# Reading an antibody interface on a phage tail protein

The surface covered here belongs to a phage major tail protein of the TP901-1 family, possibly just one domain of it. It spans several strands, their neighbouring loops and a short helical stretch, and it mixes lysines and acidic side chains with glycines and a few hydrophobic residues. The binder was an antibody Fv, made of heavy and light variable domains.

Target sequence: MAKGIDFIIKIGSKVLGGQRGATLNRSASVIDTTTKLSEGWKENEASLKEWSISADGLLVEDDAAYLDLETAFIQGDTVEVEILTSTGSKYKGTCIITDFPLEMPYDDNVTYSLTLQGTGPIVKE

Starting antibody: VH: QVQLVQSGAEVKKPGASVKVSCKASGYTSTRYYAHWVRQAPGQGLEWMGEIRFNRGTTNYNEKFKSRVTMTRDTSTSTVYMELSSLRSEDTAVYYCAREDLFSDDFLWGQGTTVTVSS VL: DIQMTQSPSSLSASVGDRVTITCRASQGIFYGLAWYQQKPGKAPKLLIYSAVWLHTGVPSRFSGSGSGTDFTFTISSLQPEDIATYYCQQHFRKHWTFGQGTKLEIK

Predicted complex (target, then binder):
Amino acid sequence: MAKGIDFIIKIGSKVLGGQRGATLNRSASVIDTTTKLSEGWKENEASLKEWSISADGLLVEDDAAYLDLETAFIQGDTVEVEILTSTGSKYKGTCIITDFPLEMPYDDNVTYSLTLQGTGPIVKE
Amino acid sequence: QVQLVQSGAEVKKPGASVKVSCKASGYTSTRYYAHWVRQAPGQGLEWMGEIRFNRGTTNYNEKFKSRVTMTRDTSTSTVYMELSSLRSEDTAVYYCAREDLFSDDFLWGQGTTVTVSS
Amino acid sequence: DIQMTQSPSSLSASVGDRVTITCRASQGIFYGLAWYQQKPGKAPKLLIYSAVWLHTGVPSRFSGSGSGTDFTFTISSLQPEDIATYYCQQHFRKHWTFGQGTKLEIK
């Protein structure tokens, strides 16, 4: 298999078209466990983890993944997201659409932006 | 693990209707699309439409829109496809296929042969 | 609707041969393409999803490549059990469309 595969976002089984950029954000909170025995350094333990995806792209006519996102947003449903990386890794999770604007510039290309807030884990396969 | 089992073969006369069932067995999510695809003898595959199982909403191929109805029964994990005003060219094997929102799999039923003859 | 054109319609090859089937979409579908194998009397079996990904349990002699409008399916070393009809299918759009199929026979 050629390594020409870009970072791909899928909504369920459907490839999201027109994709230009995406970021998988992952972060964790910490709980401070510093004591007098820590010799002047902070000690921490991990707390809750969270993730989100930010993406943007060109709107493509009759994009089934895009239509599923619109439907999910209107109905208040979660979406199943899968990220295929150029190295062949898959990341899968359930998320909520928190931001989904269209930009309709005076010229001919309509673009979308998408923010997906994870709910539950993101799992690497 | 999950299997799609379709109802048995049907022989119909022109002008009649047929209703094909497709039942999921085993553990299954309700978050999927069920698709209906038919294949006439010696021919390729033709998509007829889809139904979103948890919502019951449908999207039909315009070719069949006036004659096809897709429904589901959440209590039995079964989807149905009804095709009315049958013609001889509707003779085909009718498949249900599951597009699971959690997997990259397109699971297919065994097919139901519908024969329309005078 | 997006038309899917497969080539060739049929082909005959020997065990061990490299076999190539192509599929062209009438409009861009990115990676929204699947390849299926269908044996007589059986339902289609998914081999390749997202144009390039091998489905679980499918032998590594099968592969897919391409994106956009031009796609290629390859069997690197043909085996007797590979006799079947092969279909490409786009699912980038809600309305699925299939190639007309390629009937593969062993000489």

Numbering runs sequentially along each chain and follows no antibody scheme. Antibody residues are marked heavy or light, and all others belong to the target. Every structure and binding change was predicted by computation, with no measurement to confirm it. A script chose the replacements, and each mutant was built on the running best and compared with it.

## Light W53F

Light Trp53, in CDR-L2, rested against the target's Leu84 and Gly88. With phenylalanine there, the predicted result was a gain in binding, and this mutant became the running best.

The smaller ring kept the contact with Leu84 and gave up Gly88. A compact hydrophobic group may be all that this leucine needs, although the contacts alone do not explain the gain.

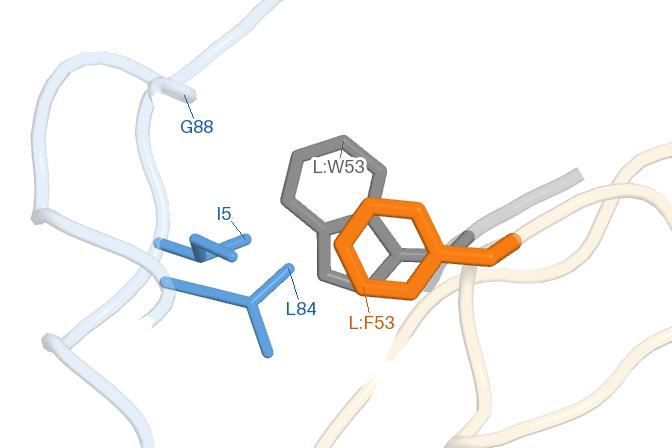
Light W53F near target Ile5, Leu84 and Gly88, with the old side chain gray, the new one orange and target residues blue, as in all the close-ups. Each close-up shows one of several predicted models, with close polar atoms joined by dashes; the text goes by what most predictions agree on, which may be fewer bonds.

## Heavy R31K + heavy N54D + light R93S

Heavy Arg31 only grazed Thr78, and heavy Asn54 had no lasting target contact. Light Arg93, in CDR-L3, lay against Asp62, formed a salt bridge with it and hydrogen-bonded to the backbone of Glu61. The mutant was predicted to bind more readily, and all three replacements were carried forward.

Heavy Lys31 still brushed Thr78, and heavy Asp54 found no partner. Light Ser93 stayed against Asp62 without the polar bonds, while heavy Asp104 gained a salt bridge to Lys90. No single replacement can take the credit, but the arginine's bonds appeared dispensable in this combination.

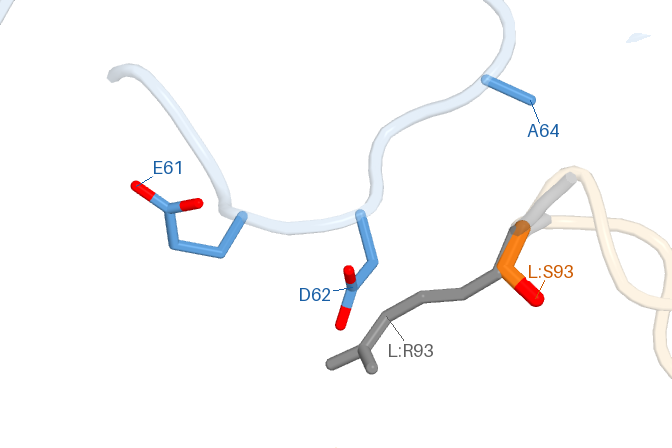
Light R93S with target Glu61, Asp62 and Ala64.

## Light Y49L + light F92M

Light Tyr49, a framework residue, hydrogen-bonded to Lys90. Light Phe92, in CDR-L3, packed against Gly17, Val60 and Asp63, and its backbone bonded to that of Ala64. The prediction for the pair was a large setback, and both were dropped.

Light Met92 kept the same partners, but light Leu49 touched Ser13 and could not bond to Lys90. Light Phe30 moved off Val60, and light Ser50 lost its hydrogen bond to Lys10. The cost could have come from losing polar partners for the lysines, from trading a rigid ring for a flexible chain, or from both.

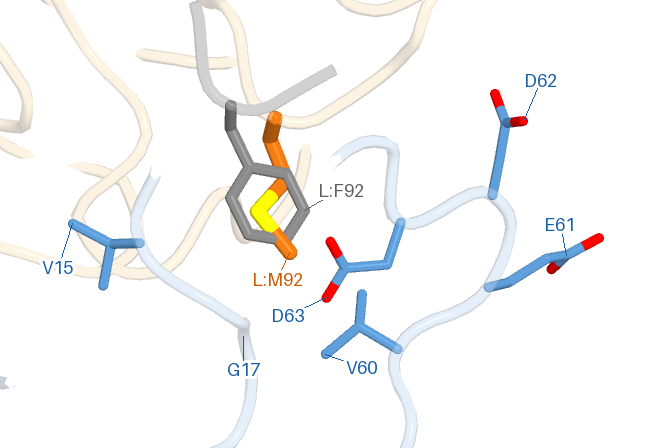
Light F92M among target residues including Gly17, Val60 and Asp63.

## Heavy D100L + light F30N

Heavy Asp100, in CDR-H3, made only glancing contact with Ser13. Light Phe30, in CDR-L1, covered Gly17, Gly18 and Val60. Modelled binding fell far below the running best, which stayed in place.

Heavy Leu100 made no steady contact, and light Asn30 hydrogen-bonded to the backbone of Val15. The antibody shifted on the target, losing the salt bridge from heavy Arg55 to Asp77 and bringing heavy Glu99 near the like charge of Asp68. Glycines expose flat backbone that suits an aromatic ring, so removing one plausibly hurt, though its effect was not isolated.

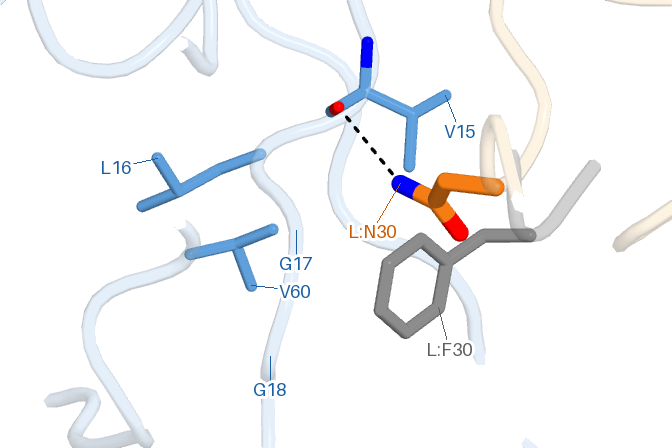
Light F30N with target Val15, Leu16, Gly17, Gly18 and Val60.

## Heavy D104I + light F53W

Heavy Asp104, in CDR-H3, formed salt bridges with Lys10 and Lys90 while sitting near the similarly charged Glu82. Light Phe53 touched Leu84, and its replacement restored the starting tryptophan. This antibody was expected to bind much less readily and was set aside.

Heavy Ile104 only skimmed its neighbours. Light Trp53 reached Ile8, Lys10, Glu82 and Leu84 and hydrogen-bonded to Glu82, while heavy Arg55 lost its bonds to Gln75 and Asp77. The tryptophan had already been less favored, and removing a charge partner for the lysines probably added to the cost.

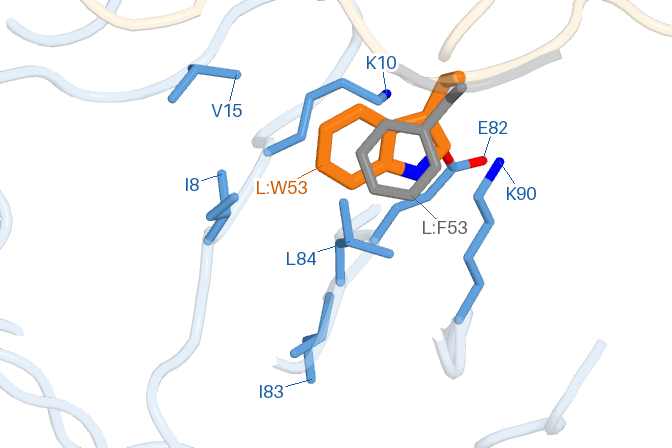
Light F53W with target Ile8, Lys10, Glu82 and Leu84, the old binder laid onto the new pose.

## Light F92Y

This replacement added a hydroxyl to light Phe92, the ring lying against Gly17, Val60 and Asp63. In the prediction it was a severe setback, so phenylalanine stayed.

Light Tyr92 kept Val60, Asp63 and the backbone bond to Ala64, but no longer packed against Gly17. Light Tyr31 also lost contact with Ile5. The site may be too closely fitted to accept an extra polar atom at the ring's tip.

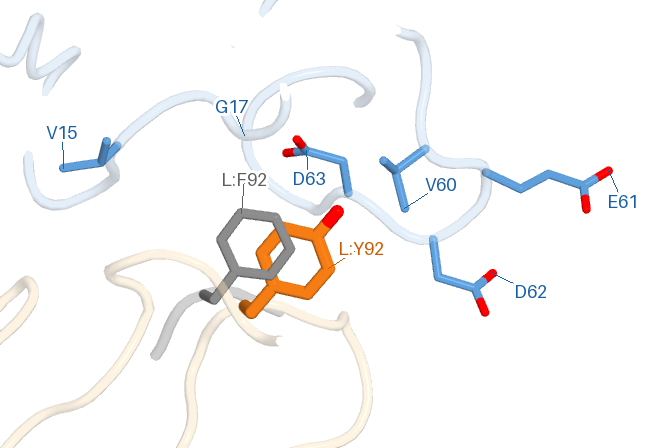
Light F92Y with target Gly17, Val60, Asp63 and nearby residues.

## Heavy S103R + light S50R

Heavy Ser103 lightly touched Ser13 and Lys92, and light Ser50 hydrogen-bonded to Lys10. The computed result was a large loss in binding, and neither arginine was kept.

The mutant could not be placed on the target with confidence, so its contacts are unknown. Both replacements put long, positive side chains where small ones had sat beside target lysines, making repulsion and crowding reasonable suspects.

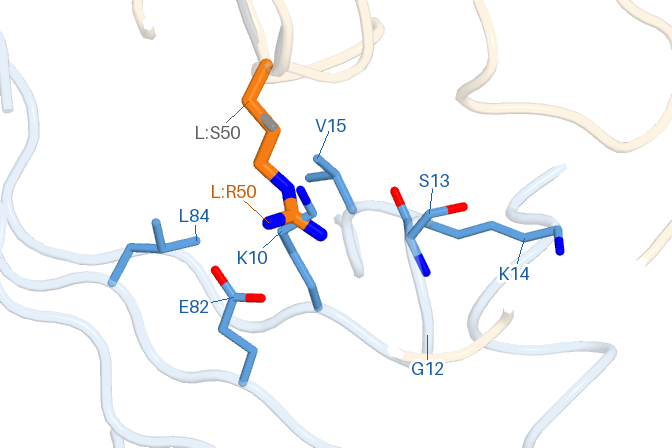
Light S50R near target Lys10, Lys14, Glu82 and Leu84, the variant laid onto the earlier design's pose.

## Light F92W

Here the light Phe92 ring, which met Gly17, Val60 and Asp63, was enlarged to tryptophan. The antibody was predicted to bind far less readily, and the running best was unchanged.

Light Trp92 kept the old contacts, added packing against Asp62 and hydrogen-bonded to its backbone. Elsewhere, heavy Arg55 stopped packing against Gln75. These contacts do not account for so large a loss. Together with the tyrosine result, it suggests that the site favors phenylalanine's particular size and shape.

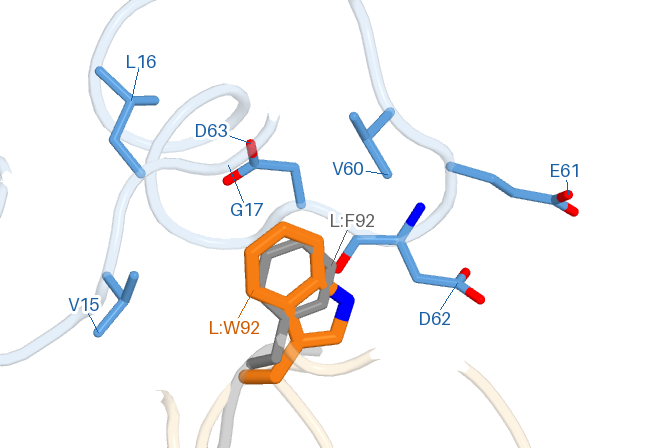
Light F92W with target Gly17, Val60, Asp62, Asp63 and their neighbours.

## Light H91Q + light W96Q

Both positions lie in CDR-L3. Light His91 grazed Ser13 and Lys14, while light Trp96 had no persistent target contact. The predicted verdict was an improvement, and the double mutant became the running best.

Each glutamine made only faint contact with Lys14, and the clearer changes were in the heavy chain. Heavy Lys31 gained packing and a salt bridge with Glu80, heavy Tyr33 switched its hydrogen bond from Asp68 to Lys14, and heavy Arg55 let go of Gln75. Swapping two rings for flexible polar side chains may have let the interface settle differently around Lys14, but their separate roles are unknown.

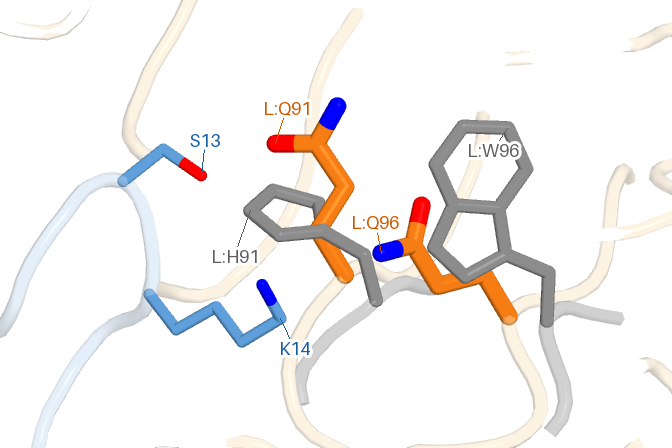
Light H91Q + light W96Q with target Ser13 and Lys14.

## Heavy D104L

In the new running best, heavy Asp104 formed salt bridges with Lys90 and Lys92 and lay near the like charge of Glu125. Leucine brought a steep loss in predicted binding and was discarded.

Heavy Leu104 packed against Lys90 but could not balance its charge, and heavy Leu101 lost contact with Gly12 and Ser13. This single replacement agreed with the earlier mutant carrying isoleucine. Pairing with the lysines apparently mattered more than escaping a nearby glutamate.

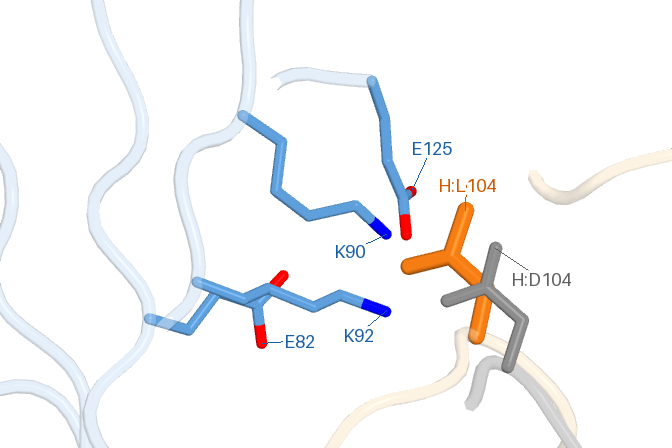
Heavy D104L with target Glu82, Lys90, Lys92 and Glu125.

## Heavy E99D + heavy F102L + heavy F106H

In CDR-H3, heavy Glu99 touched and hydrogen-bonded to Ser13. Heavy Phe102 lay against Lys92 and Gly93, with a backbone hydrogen bond to Lys92, and heavy Phe106 had no stable contact. The mutant was modelled to bind about as before and was not adopted.

Heavy Asp99 lost Ser13, heavy Leu102 packed against Glu80 and Gly93, and heavy His106 remained without a partner. Light Tyr49 and light Phe92 picked up packing against Leu84 and Asp62, respectively. These positions may be tolerant, or gains and losses may have cancelled.

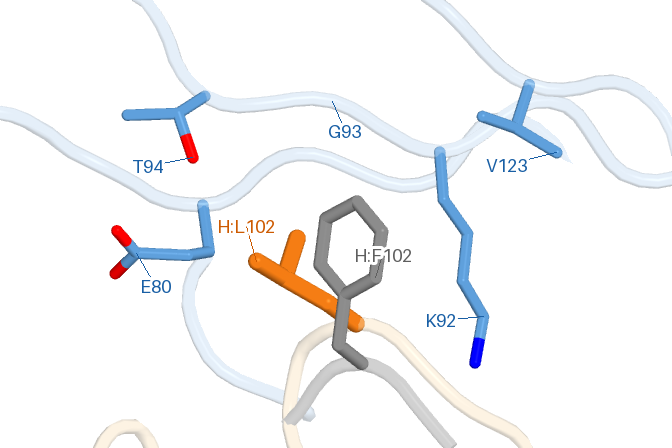
Heavy F102L with target Glu80, Lys92, Gly93, Thr94 and Val123.

## Light Y49E

Light Tyr49 offered its hydroxyl to Lys90 in a hydrogen bond. Glutamate proved a neutral change in the prediction, and the running best kept its tyrosine.

Light Glu49 formed a salt bridge with the same lysine. Either polar partner seemed to serve, which fits the poor showing of the mutant carrying leucine here without proving that leucine was its cause.

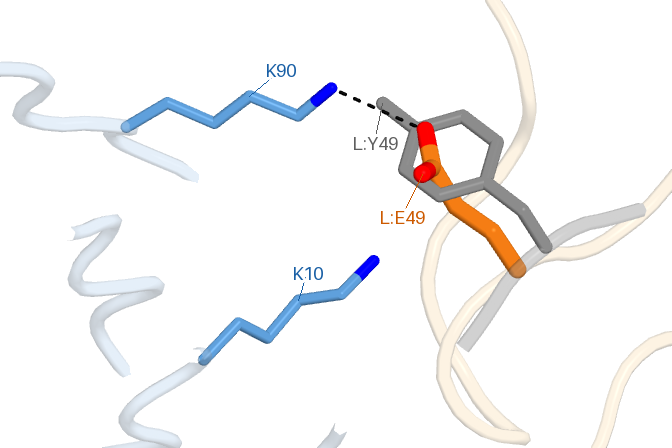
Light Y49E with target Lys10 and Lys90.

## Heavy E50D

Heavy Glu50, in CDR-H2, made a salt bridge with Lys14. With aspartate, computed binding was about level with the running best, which was retained.

The shorter side chain no longer held a steady target contact. The salt bridge may have been worth little, perhaps because Lys14 also had heavy Tyr33 as a partner.

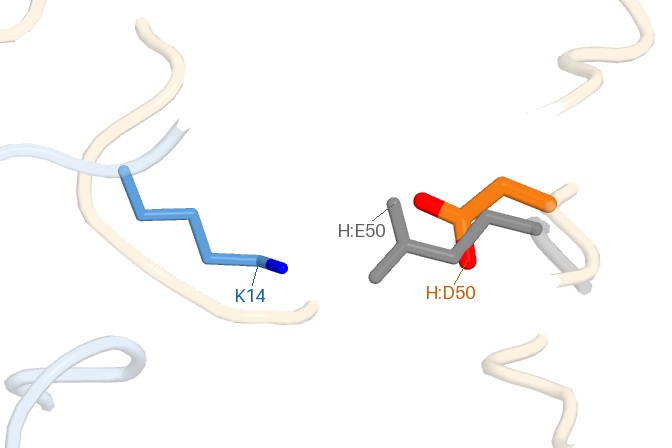
Heavy E50D with target Lys14.

## Heavy R52K + heavy L101A + light Q91I

Heavy Arg52 formed a salt bridge with Glu80, heavy Leu101 packed against Gly12, Ser13 and Glu80, and light Gln91 brushed Lys14. This antibody was predicted to bind less readily, and the replacements were not kept.

Heavy Lys52 made no lasting contact, heavy Ala101 only grazed Gly12 and Glu80, and light Ile91 skimmed Ser13 and Lys14. Heavy Lys31 also lost its salt bridge to Glu80, and heavy Tyr33 returned from Lys14 to Asp68. A looser hold around Glu80 is a plausible cause, though it cannot be pinned on one replacement.

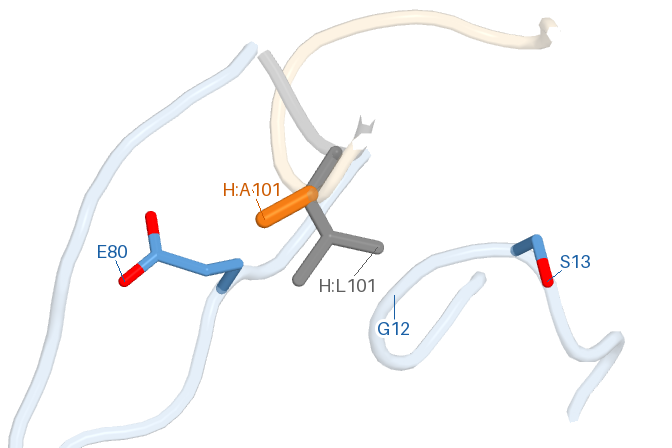
Heavy L101A with target Gly12, Ser13 and Glu80.

## The overall best

The best design was the light H91Q + light W96Q mutant, which also carried heavy R31K, heavy N54D, light W53F and light R93S. It was predicted to bind far better than the starting antibody, with a confidently modelled interface.

Final antibody: VH: QVQLVQSGAEVKKPGASVKVSCKASGYTSTKYYAHWVRQAPGQGLEWMGEIRFDRGTTNYNEKFKSRVTMTRDTSTSTVYMELSSLRSEDTAVYYCAREDLFSDDFLWGQGTTVTVSS VL: DIQMTQSPSSLSASVGDRVTITCRASQGIFYGLAWYQQKPGKAPKLLIYSAVFLHTGVPSRFSGSGSGTDFTFTISSLQPEDIATYYCQQQFSKHQTFGQGTKLEIK

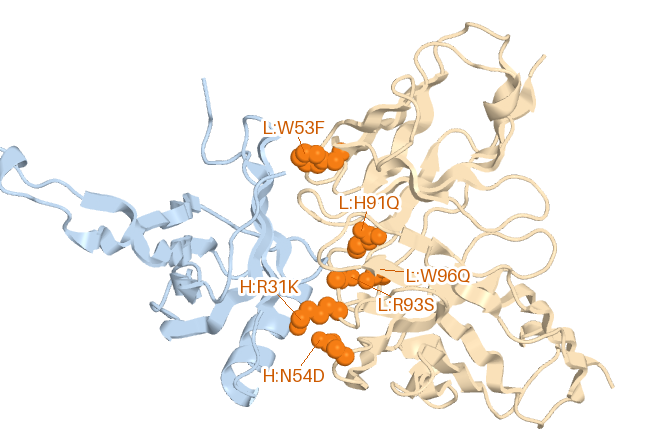
The whole final complex, with the target pale blue, the binder pale orange and side chains that differ from the start as orange spheres.

## What this target wants from a binder

The predictions most clearly favored phenylalanine at light 92, against Gly17, Val60 and Asp63, and aspartate at heavy 104, facing Lys90 and Lys92. They also preferred phenylalanine to tryptophan at light 53, beside Leu84, and accepted either tyrosine or glutamate at light 49 as a partner for Lys90.

Less directly, they favored an aromatic ring at light 30 over Gly17 and Gly18, a small polar residue at light 50 beside Lys10, and glutamines at light 91 and 96 near Lys14. On the acidic side of the site, the favored design placed positive residues at heavy 31, 52 and 55 against Glu80 and Asp77, with heavy Leu101 packed alongside Glu80.

The predictions argued against larger rings at light 92, hydrophobic side chains at heavy 104, and arginines introduced together beside the target's lysines. Extra contacts alone did not reliably improve predicted binding, and shape and charge matching were the better guides.